# A nanobody against an archaeal Archease domain-containing protein

The target was an Archease domain-containing protein from Archaea, with the sequence: MSAWTRPTTADIGLRVFSSSLDNLFCETTTGMQNLLMTKDSKVNINSIIRHSSQWNVSLRKNGTSDYEILLVKWLEEVLYRNEVHEEFLCELQIMIFDDDEYLNCNAQVDWVDSKLVEKGVEIKAVTSHELIIEQLKENQELGSKWEEVPSFVGPGWYCDIVFDI

The starting nanobody, numbered sequentially along its chain rather than by an antibody scheme, was: QVQLVESGGGLVQPGGSLRLSCVASGFTPSLAFMNWFRQAPGKEREFVAGVITLVAFDYYADSVKGRFTVSRDDAKNTVYLQMNSLKPEDTGVYYCKRTEIKTGDTLWGQGTQVTVSS

Structure prediction before any mutation:
Amino acid sequence: MSAWTRPTTADIGLRVFSSSLDNLFCETTTGMQNLLMTKDSKVNINSIIRHSSQWNVSLRKNGTSDYEILLVKWLEEVLYRNEVHEEFLCELQIMIFDDDEYLNCNAQVDWVDSKLVEKGVEIKAVTSHELIIEQLKENQELGSKWEEVPSFVGPGWYCDIVFDI
Amino acid sequence: QVQLVESGGGLVQPGGSLRLSCVASGFTPSLAFMNWFRQAPGKEREFVAGVITLVAFDYYADSVKGRFTVSRDDAKNTVYLQMNSLKPEDTGVYYCKRTEIKTGDTLWGQGTQVTVSS
Repeated sequence: MSAWTRPTTADIGLRVFSSSLDNLFCETTTGMQNLLMTKDSKVNINSIIRHSSQWNVSLRKNGTSDYEILLVKWLEEVLYRNEVHEEFLCELQIMIFDDDEYLNCNAQVDWVDSKLVEKGVEIKAVTSHELIIEQLKENQELGSKWEEVPSFVGPGWYCDIVFDI
Repeated sequence: QVQLVESGGGLVQPGGSLRLSCVASGFTPSLAFMNWFRQAPGKEREFVAGVITLVAFDYYADSVKGRFTVSRDDAKNTVYLQMNSLKPEDTGVYYCKRTEIKTGDTLWGQGTQVTVSS
């Protein structure tokens, strides 16, 4: 025996654009959840009994607000809840706020029993590689290096993120 | 023996509708980008809409949001583009592109002509 096929990690990148940082976090989270579930599950999910919870993550500030680290921490919490508690997030509202010591992501979440959601792929990790969160000022243009992704014009926020699949 | 075949193009009046199909043959079901592009004469090819197979993820160019809908039948390895409220600016050859996520392997179809004219 002389050769073996190694597993290849497949990655999926998203670019997200939104008018606010709170909505940027919401839209990125929704994108991640849509990557996890099959099309049929997305159609059927509105028929499953929903539960409401409040989920929070915090990041100790080190002189600046690091929204990229906060987003990773939040998305890892969402994955953890799905994997460990069988709570599959299907709808959310987020408030991001600063206090003296912490940058906070507070989420009001609707979730369903994960066993009732058919998964299309597994997300192994949320990566910080190529992760960007930036604000665009009025009339600032963000071009695209991908044919599939449009250009955007501020004002607004954008996020580039890669999921390890 | 892998190929993508687009169909469903034609001549339609402004405000009309067309439904395009892209049949992927010779592929086993796998995670891939299935994207629609279009090209008008003398213009650069542009993205229209796309999906990721096997999962609940689709995306659209701003110029077609609310008018075009991508759907798919994974059992038939087929992606559809429903085009409503068509405008003369939508005229062009519509191409299907498949990119295998694991390998990056990319394949284009031959295209189907869409003409929106009064």

All structures and effects described here were predicted by computation, and none was measured in an experiment.

## Side chains of CDR2 and CDR1

The first mutant carried L54N in the binder's CDR2, and the modelled interface was essentially unchanged. L54 had only grazed the target loop residues M37, T38 and G120, whereas the asparagine formed a hydrogen bond to the backbone of G120. A new hydrogen bond need not be a net gain, since a polar group must give up its bonds to water to make it. The starting design remained the parent, the running best against which each mutant was judged.

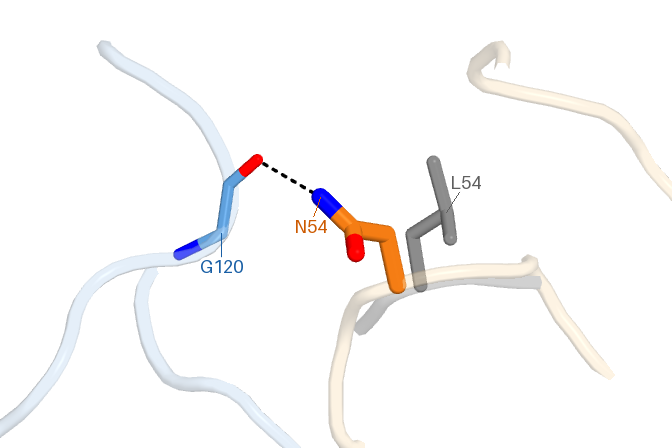
Binder change L54N beside target G120, with the old side chain in gray, the new one in orange and the target's residues in blue. These views use one predicted model apiece and draw its polar contacts as dashes; a bond that most other predictions lack is treated as absent in the text.

Combining N35Q in CDR1 with I52S in CDR2 was predicted to destabilize the complex severely. In the parent, binder N35 hydrogen-bonded to target E148, and binder I52 packed against target I12. The mutant could not be placed reliably on the target, so it had no contacts to interpret. Glutamine might have overreached the hydrogen bond, or serine might have left a hydrophobic surface uncovered, but the two effects could not be separated. Both changes were dropped.

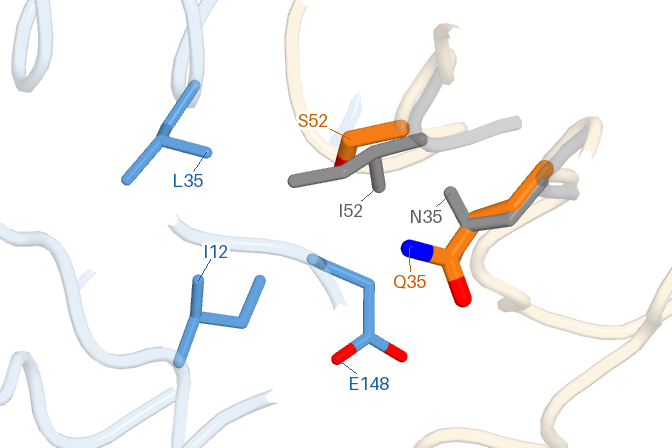
N35Q and I52S near target I12, L35 and E148, with the mutant laid onto the parent's pose.

With F33I in CDR1, the modelled interface improved. The phenylalanine had made no consistent contact with the target, and the isoleucine only brushed target T5. Meanwhile, target E148 lost its hydrogen bond to binder N35, its packing against F37 and its salt bridge to K97. These contacts did not explain the gain, although removing a bulky ring may have let the surfaces settle differently. This mutant became the parent.

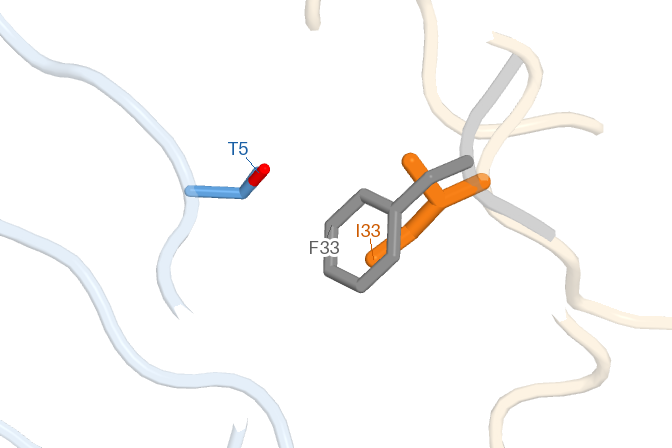
F33I next to target T5.

Next came Y59A in CDR2 together with T103S in CDR3, a pair predicted to stabilize the complex. Binder Y59 had packed on the target strand residues W4 and T5 and hydrogen-bonded to T5, while the alanine kept only the W4 contact. Position 103 made no lasting contact as either threonine or serine.

Elsewhere, binder F37 regained its packing on target E148. Binder F57 picked up packing on target W4 and a backbone-to-backbone hydrogen bond with target N34. Removing the tyrosine may have helped CDR2 seat itself, but neither change was tested alone. Both were carried forward.

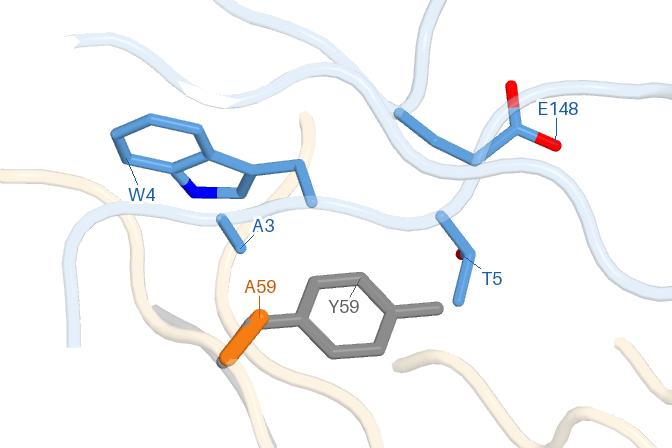
Y59A with target A3, W4, T5 and E148.

## Around target V121 and I165

The modelled interface deteriorated when L31V in CDR1 was paired with V55G in CDR2. Binder V31 kept the leucine's contact with target V121 and added one with I165. Binder V55 had packed against target L35, G120 and V121, but glycine only skimmed L35, V121 and nearby residues.

New packing appeared from binder I52 to target L35, from L54 to G120 and from I101 to D11, while I52 lost target T5. Glycine removes a side chain and loosens the backbone, which made it a plausible culprit, though L31V could have contributed. The parent was retained.

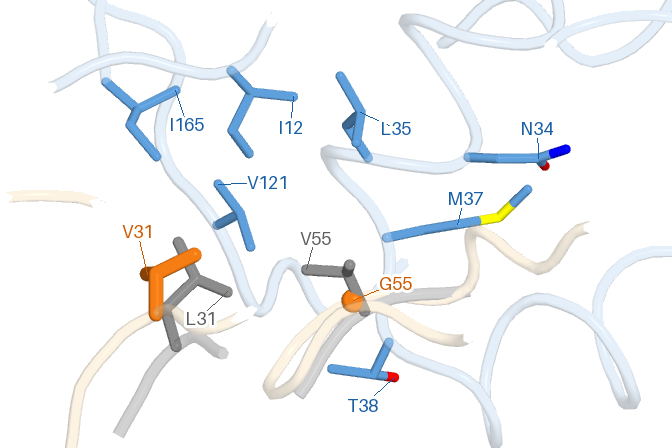
V55G and L31V among target I12, N34, L35, M37, T38, V121 and I165.

A mutant with D58T in CDR2 and K102R in CDR3 left the predicted stability about where it was. Binder D58 had lightly touched target M1, and threonine found no regular partner. At binder position 102, arginine preserved the lysine's hydrogen bond to the backbone of target I165 and also packed against that residue. Exchanging one long, positive side chain for another brought no evident benefit in this pairing, and neither change was kept.

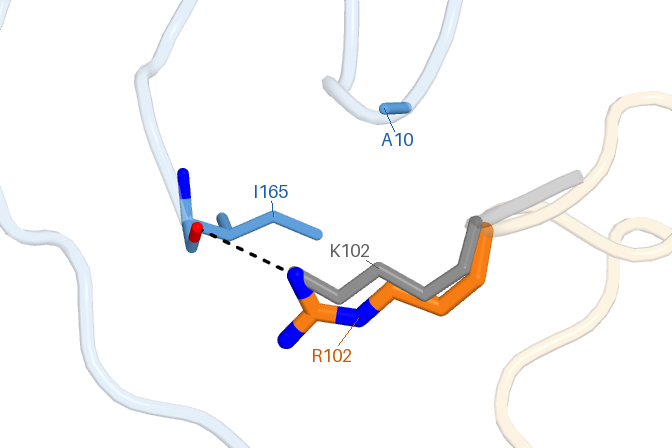
K102R beside target A10 and I165.

## The CDR2 loop at the target helix, and nearby CDR3

F57S in CDR2 and I101R in CDR3 together were predicted to destabilize the complex greatly. In the parent, binder F57 bridged the target strand residues A3, W4, T5 and L14 and the helix residues G31, N34 and L35. Binder I101 packed on target I12.

No dependable binding pose emerged for the mutant. Serine would leave most of the ring's space empty, and arginine would bring a charge to a hydrophobic contact. Either could have been damaging, and the pair was discarded.

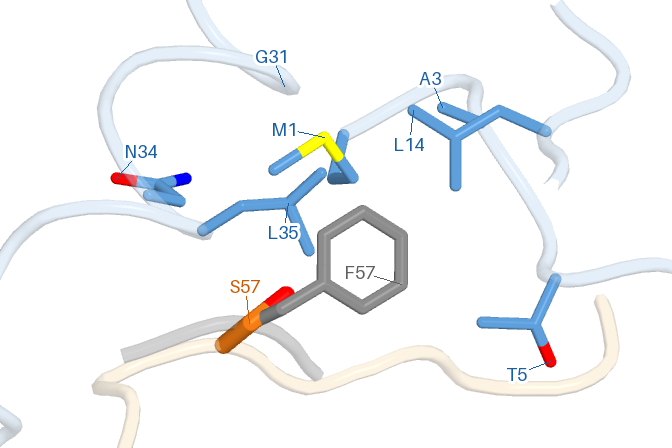
F57S with target M1, A3, T5, L14, G31, N34 and L35, with the mutant laid onto the parent's pose.

Under the single change F57L, the modelled interface also deteriorated, though less drastically. Leucine still packed on target L14, G31, N34 and L35 and kept the backbone hydrogen bond with N34. It no longer reached A3, W4 or T5, and binder I52 lost its contact with T5 as well. This suggested that hydrophobic character was not enough, and that the site needed the reach of the ring to span helix and strand. F57 stayed.

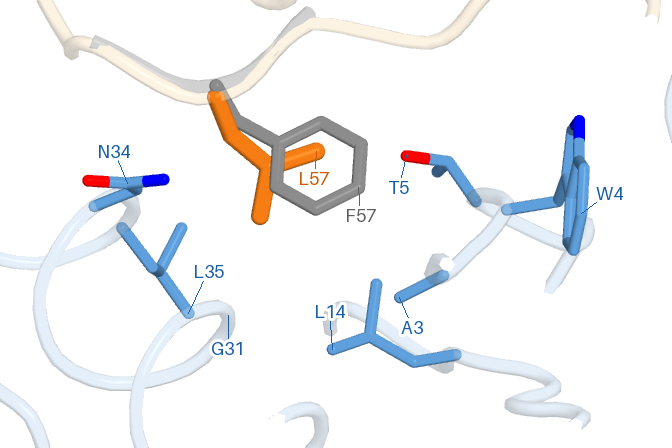
F57L with target A3, W4, T5, L14, G31, N34 and L35.

On its own, K102R in CDR3 was predicted neither to stabilize nor to destabilize the complex appreciably. This time the arginine lacked the hydrogen bond to the backbone of target I165 and merely brushed A10 and I165. The outcome was similar with and without that bond, so it probably contributed little. The parent kept its lysine.

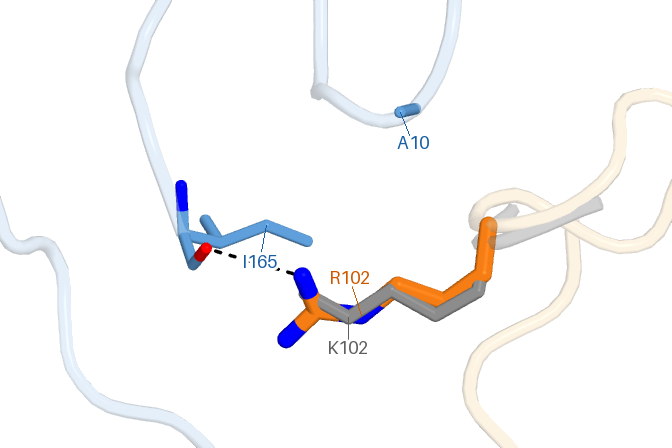
K102R near target A10 and I165.

The CDR2 change V55T was predicted to stabilize the complex. Threonine kept the valine's packing on target L35 but gave up G120 and V121, and binder K102 lost its hydrogen bond to target I165. The contacts alone did not account for the improvement. Threonine has the branched shape of valine with a hydroxyl in place of one methyl, so it may have suited a partly exposed site while still covering L35, as glycine could not. The mutant became the new parent.

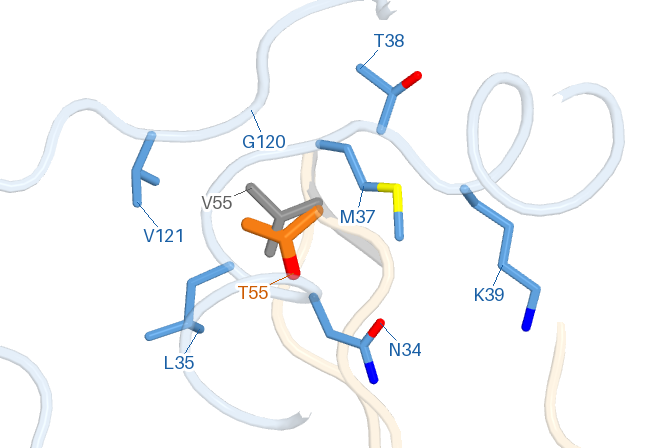
V55T with target N34, L35, M37, T38, K39, G120 and V121.

When F57I in CDR2 was combined with I101V in CDR3, the modelled interface deteriorated. Binder I57 retained packing only on the target helix, at G31, N34 and L35. It lost the strand contacts, including L14, and the backbone hydrogen bond with N34. Binder F47 also came away from target W4.

Binder V101 preserved the isoleucine's backbone hydrogen bond with target A10 and its packing on I12, and added D11. Given the earlier leucine result, the missing ring was the likelier cause. Neither change was adopted.

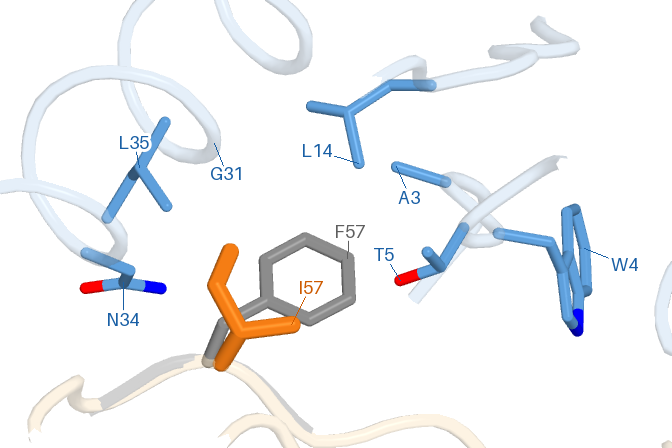
F57I with target A3, W4, T5, L14, G31, N34 and L35.

Enlarging a neighboring CDR2 residue with A56L was predicted to destabilize the complex. Like alanine, leucine made backbone hydrogen bonds with target N34 and M37 and packed on N34, M37 and K42, and it additionally reached K39. No lost contact explained the decline. With its backbone held so close to the target, position 56 may have had little room for a larger side chain, or a poor setting for a greasy one between lysines. Alanine was retained.

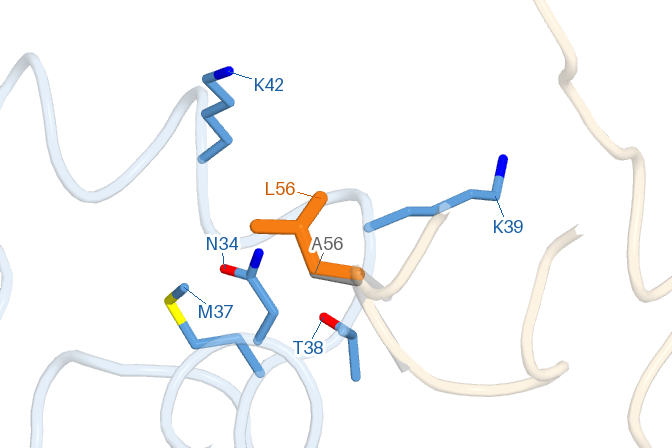
A56L with target N34, M37, T38, K39 and K42.

## The target's N-terminal strand and its surroundings

A59I in CDR2 made no clear difference to the modelled interface. Isoleucine packed on target W4 just as alanine had. Binder F57 lost its packing on W4, Y60 its backbone hydrogen bond to W4, and K65 its hydrogen bond to the backbone of target M1. Position 59 therefore seemed to accept more bulk than alanine, at some cost to neighboring contacts. The parent stayed as it was.

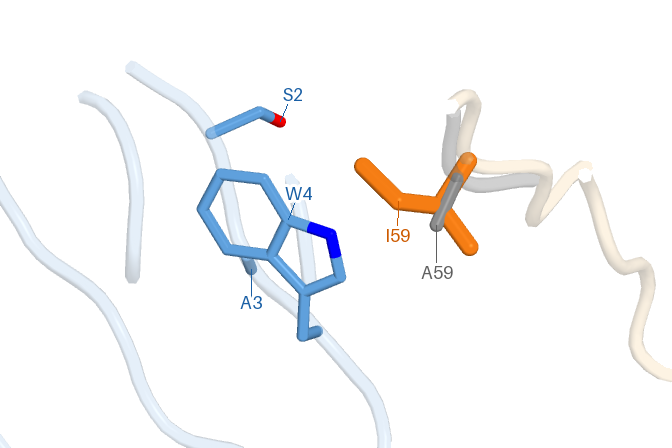
A59I beside target S2, A3 and W4.

Trimming CDR2 with I52V and L54A likewise left the predicted stability roughly level. Binder I52 had packed on target T5 and I12, whereas valine packed on target L35 instead. Alanine at 54 grazed target M37, T38 and G120 as leucine had. Position 52 apparently could trade one hydrophobic contact for another, and position 54 again looked permissive. These changes were not carried forward.

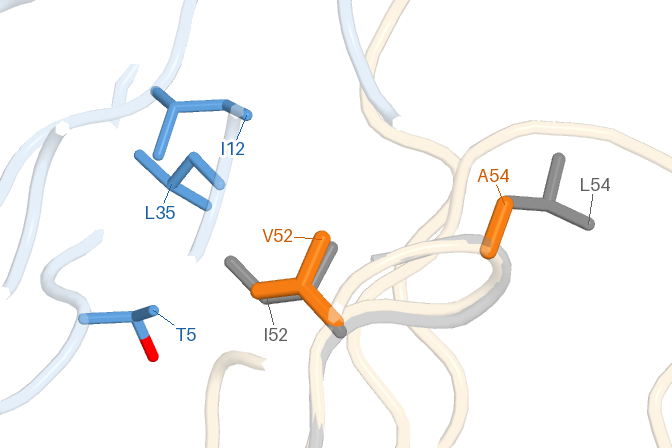
I52V and L54A near target T5, I12 and L35.

With L31F in CDR1 and F57I in CDR2, the modelled interface deteriorated sharply. Binder F31 added target I12 and I165 to the leucine's V121 contact, and binder K102 regained its hydrogen bond to I165. Binder I57 was again confined to target G31, N34 and L35, without the backbone hydrogen bond, and both binder F47 and A59 lost target W4.

The added contacts did not make up for the missing ring. This mutant fared worse than the other one carrying F57I, hinting that F31 was itself a burden, though it was never tested alone. The parent was kept.

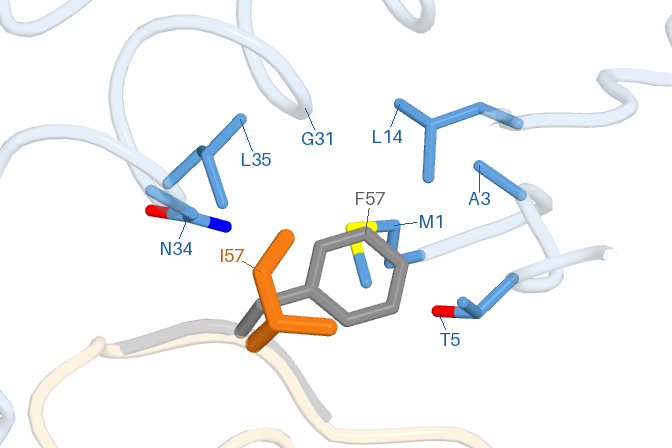
F57I with target M1, A3, T5, L14, G31, N34 and L35.

## The interface as a whole

The best design carried F33I, V55T, Y59A and T103S. Its interface was modelled with confidence, and it was predicted to form a far more stable complex than the starting nanobody.

Its sequence was: QVQLVESGGGLVQPGGSLRLSCVASGFTPSLAIMNWFRQAPGKEREFVAGVITLTAFDAYADSVKGRFTVSRDDAKNTVYLQMNSLKPEDTGVYYCKRTEIKSGDTLWGQGTQVTVSS

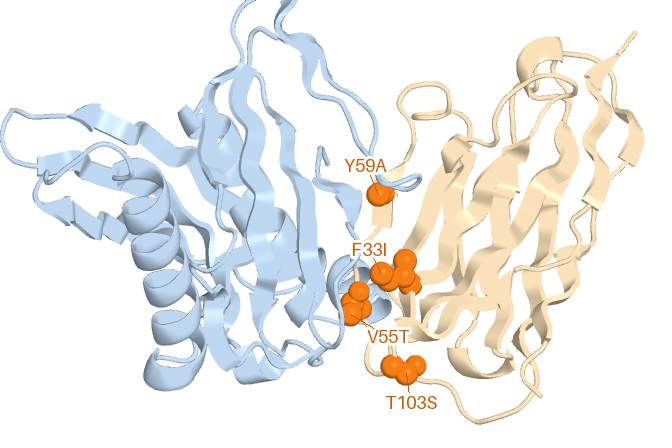
The whole final complex, with the target in pale blue, the binder in pale orange and the side chains that differ from the start as orange spheres.

For this target, the predictions favored an interface centered on CDR2. Binder position 57 called for phenylalanine, bridging the target's N-terminal strand and its helix at G31, N34 and L35. Position 56 favored a small alanine, with its backbone bonded to target N34 and M37, and position 55 favored threonine against target L35.

Around this core, the preferred design used aliphatic binder residues: L31 on target V121, I33 on T5, I52 and I101 on I12, and A59 on W4. Binder F37 and F47 packed on target E148, with F47 also reaching W4. Binder R45, K97 and D58 formed salt bridges to target E147, E148 and K39, respectively, although their individual worth was never isolated. Positions 54, 58, 59 and 102 tolerated some variation.

The predictions argued most directly against replacing binder F57 with a smaller side chain, enlarging A56 or restoring the ring at 33. Glycine at 55, phenylalanine at 31, glutamine at 35, serine at 52 and arginine at 101 were also suspect, though each appeared only alongside another change. Extra contacts alone were a poor guide, and the favored designs were those that preserved the close fit of CDR2 between the target's strand and helix.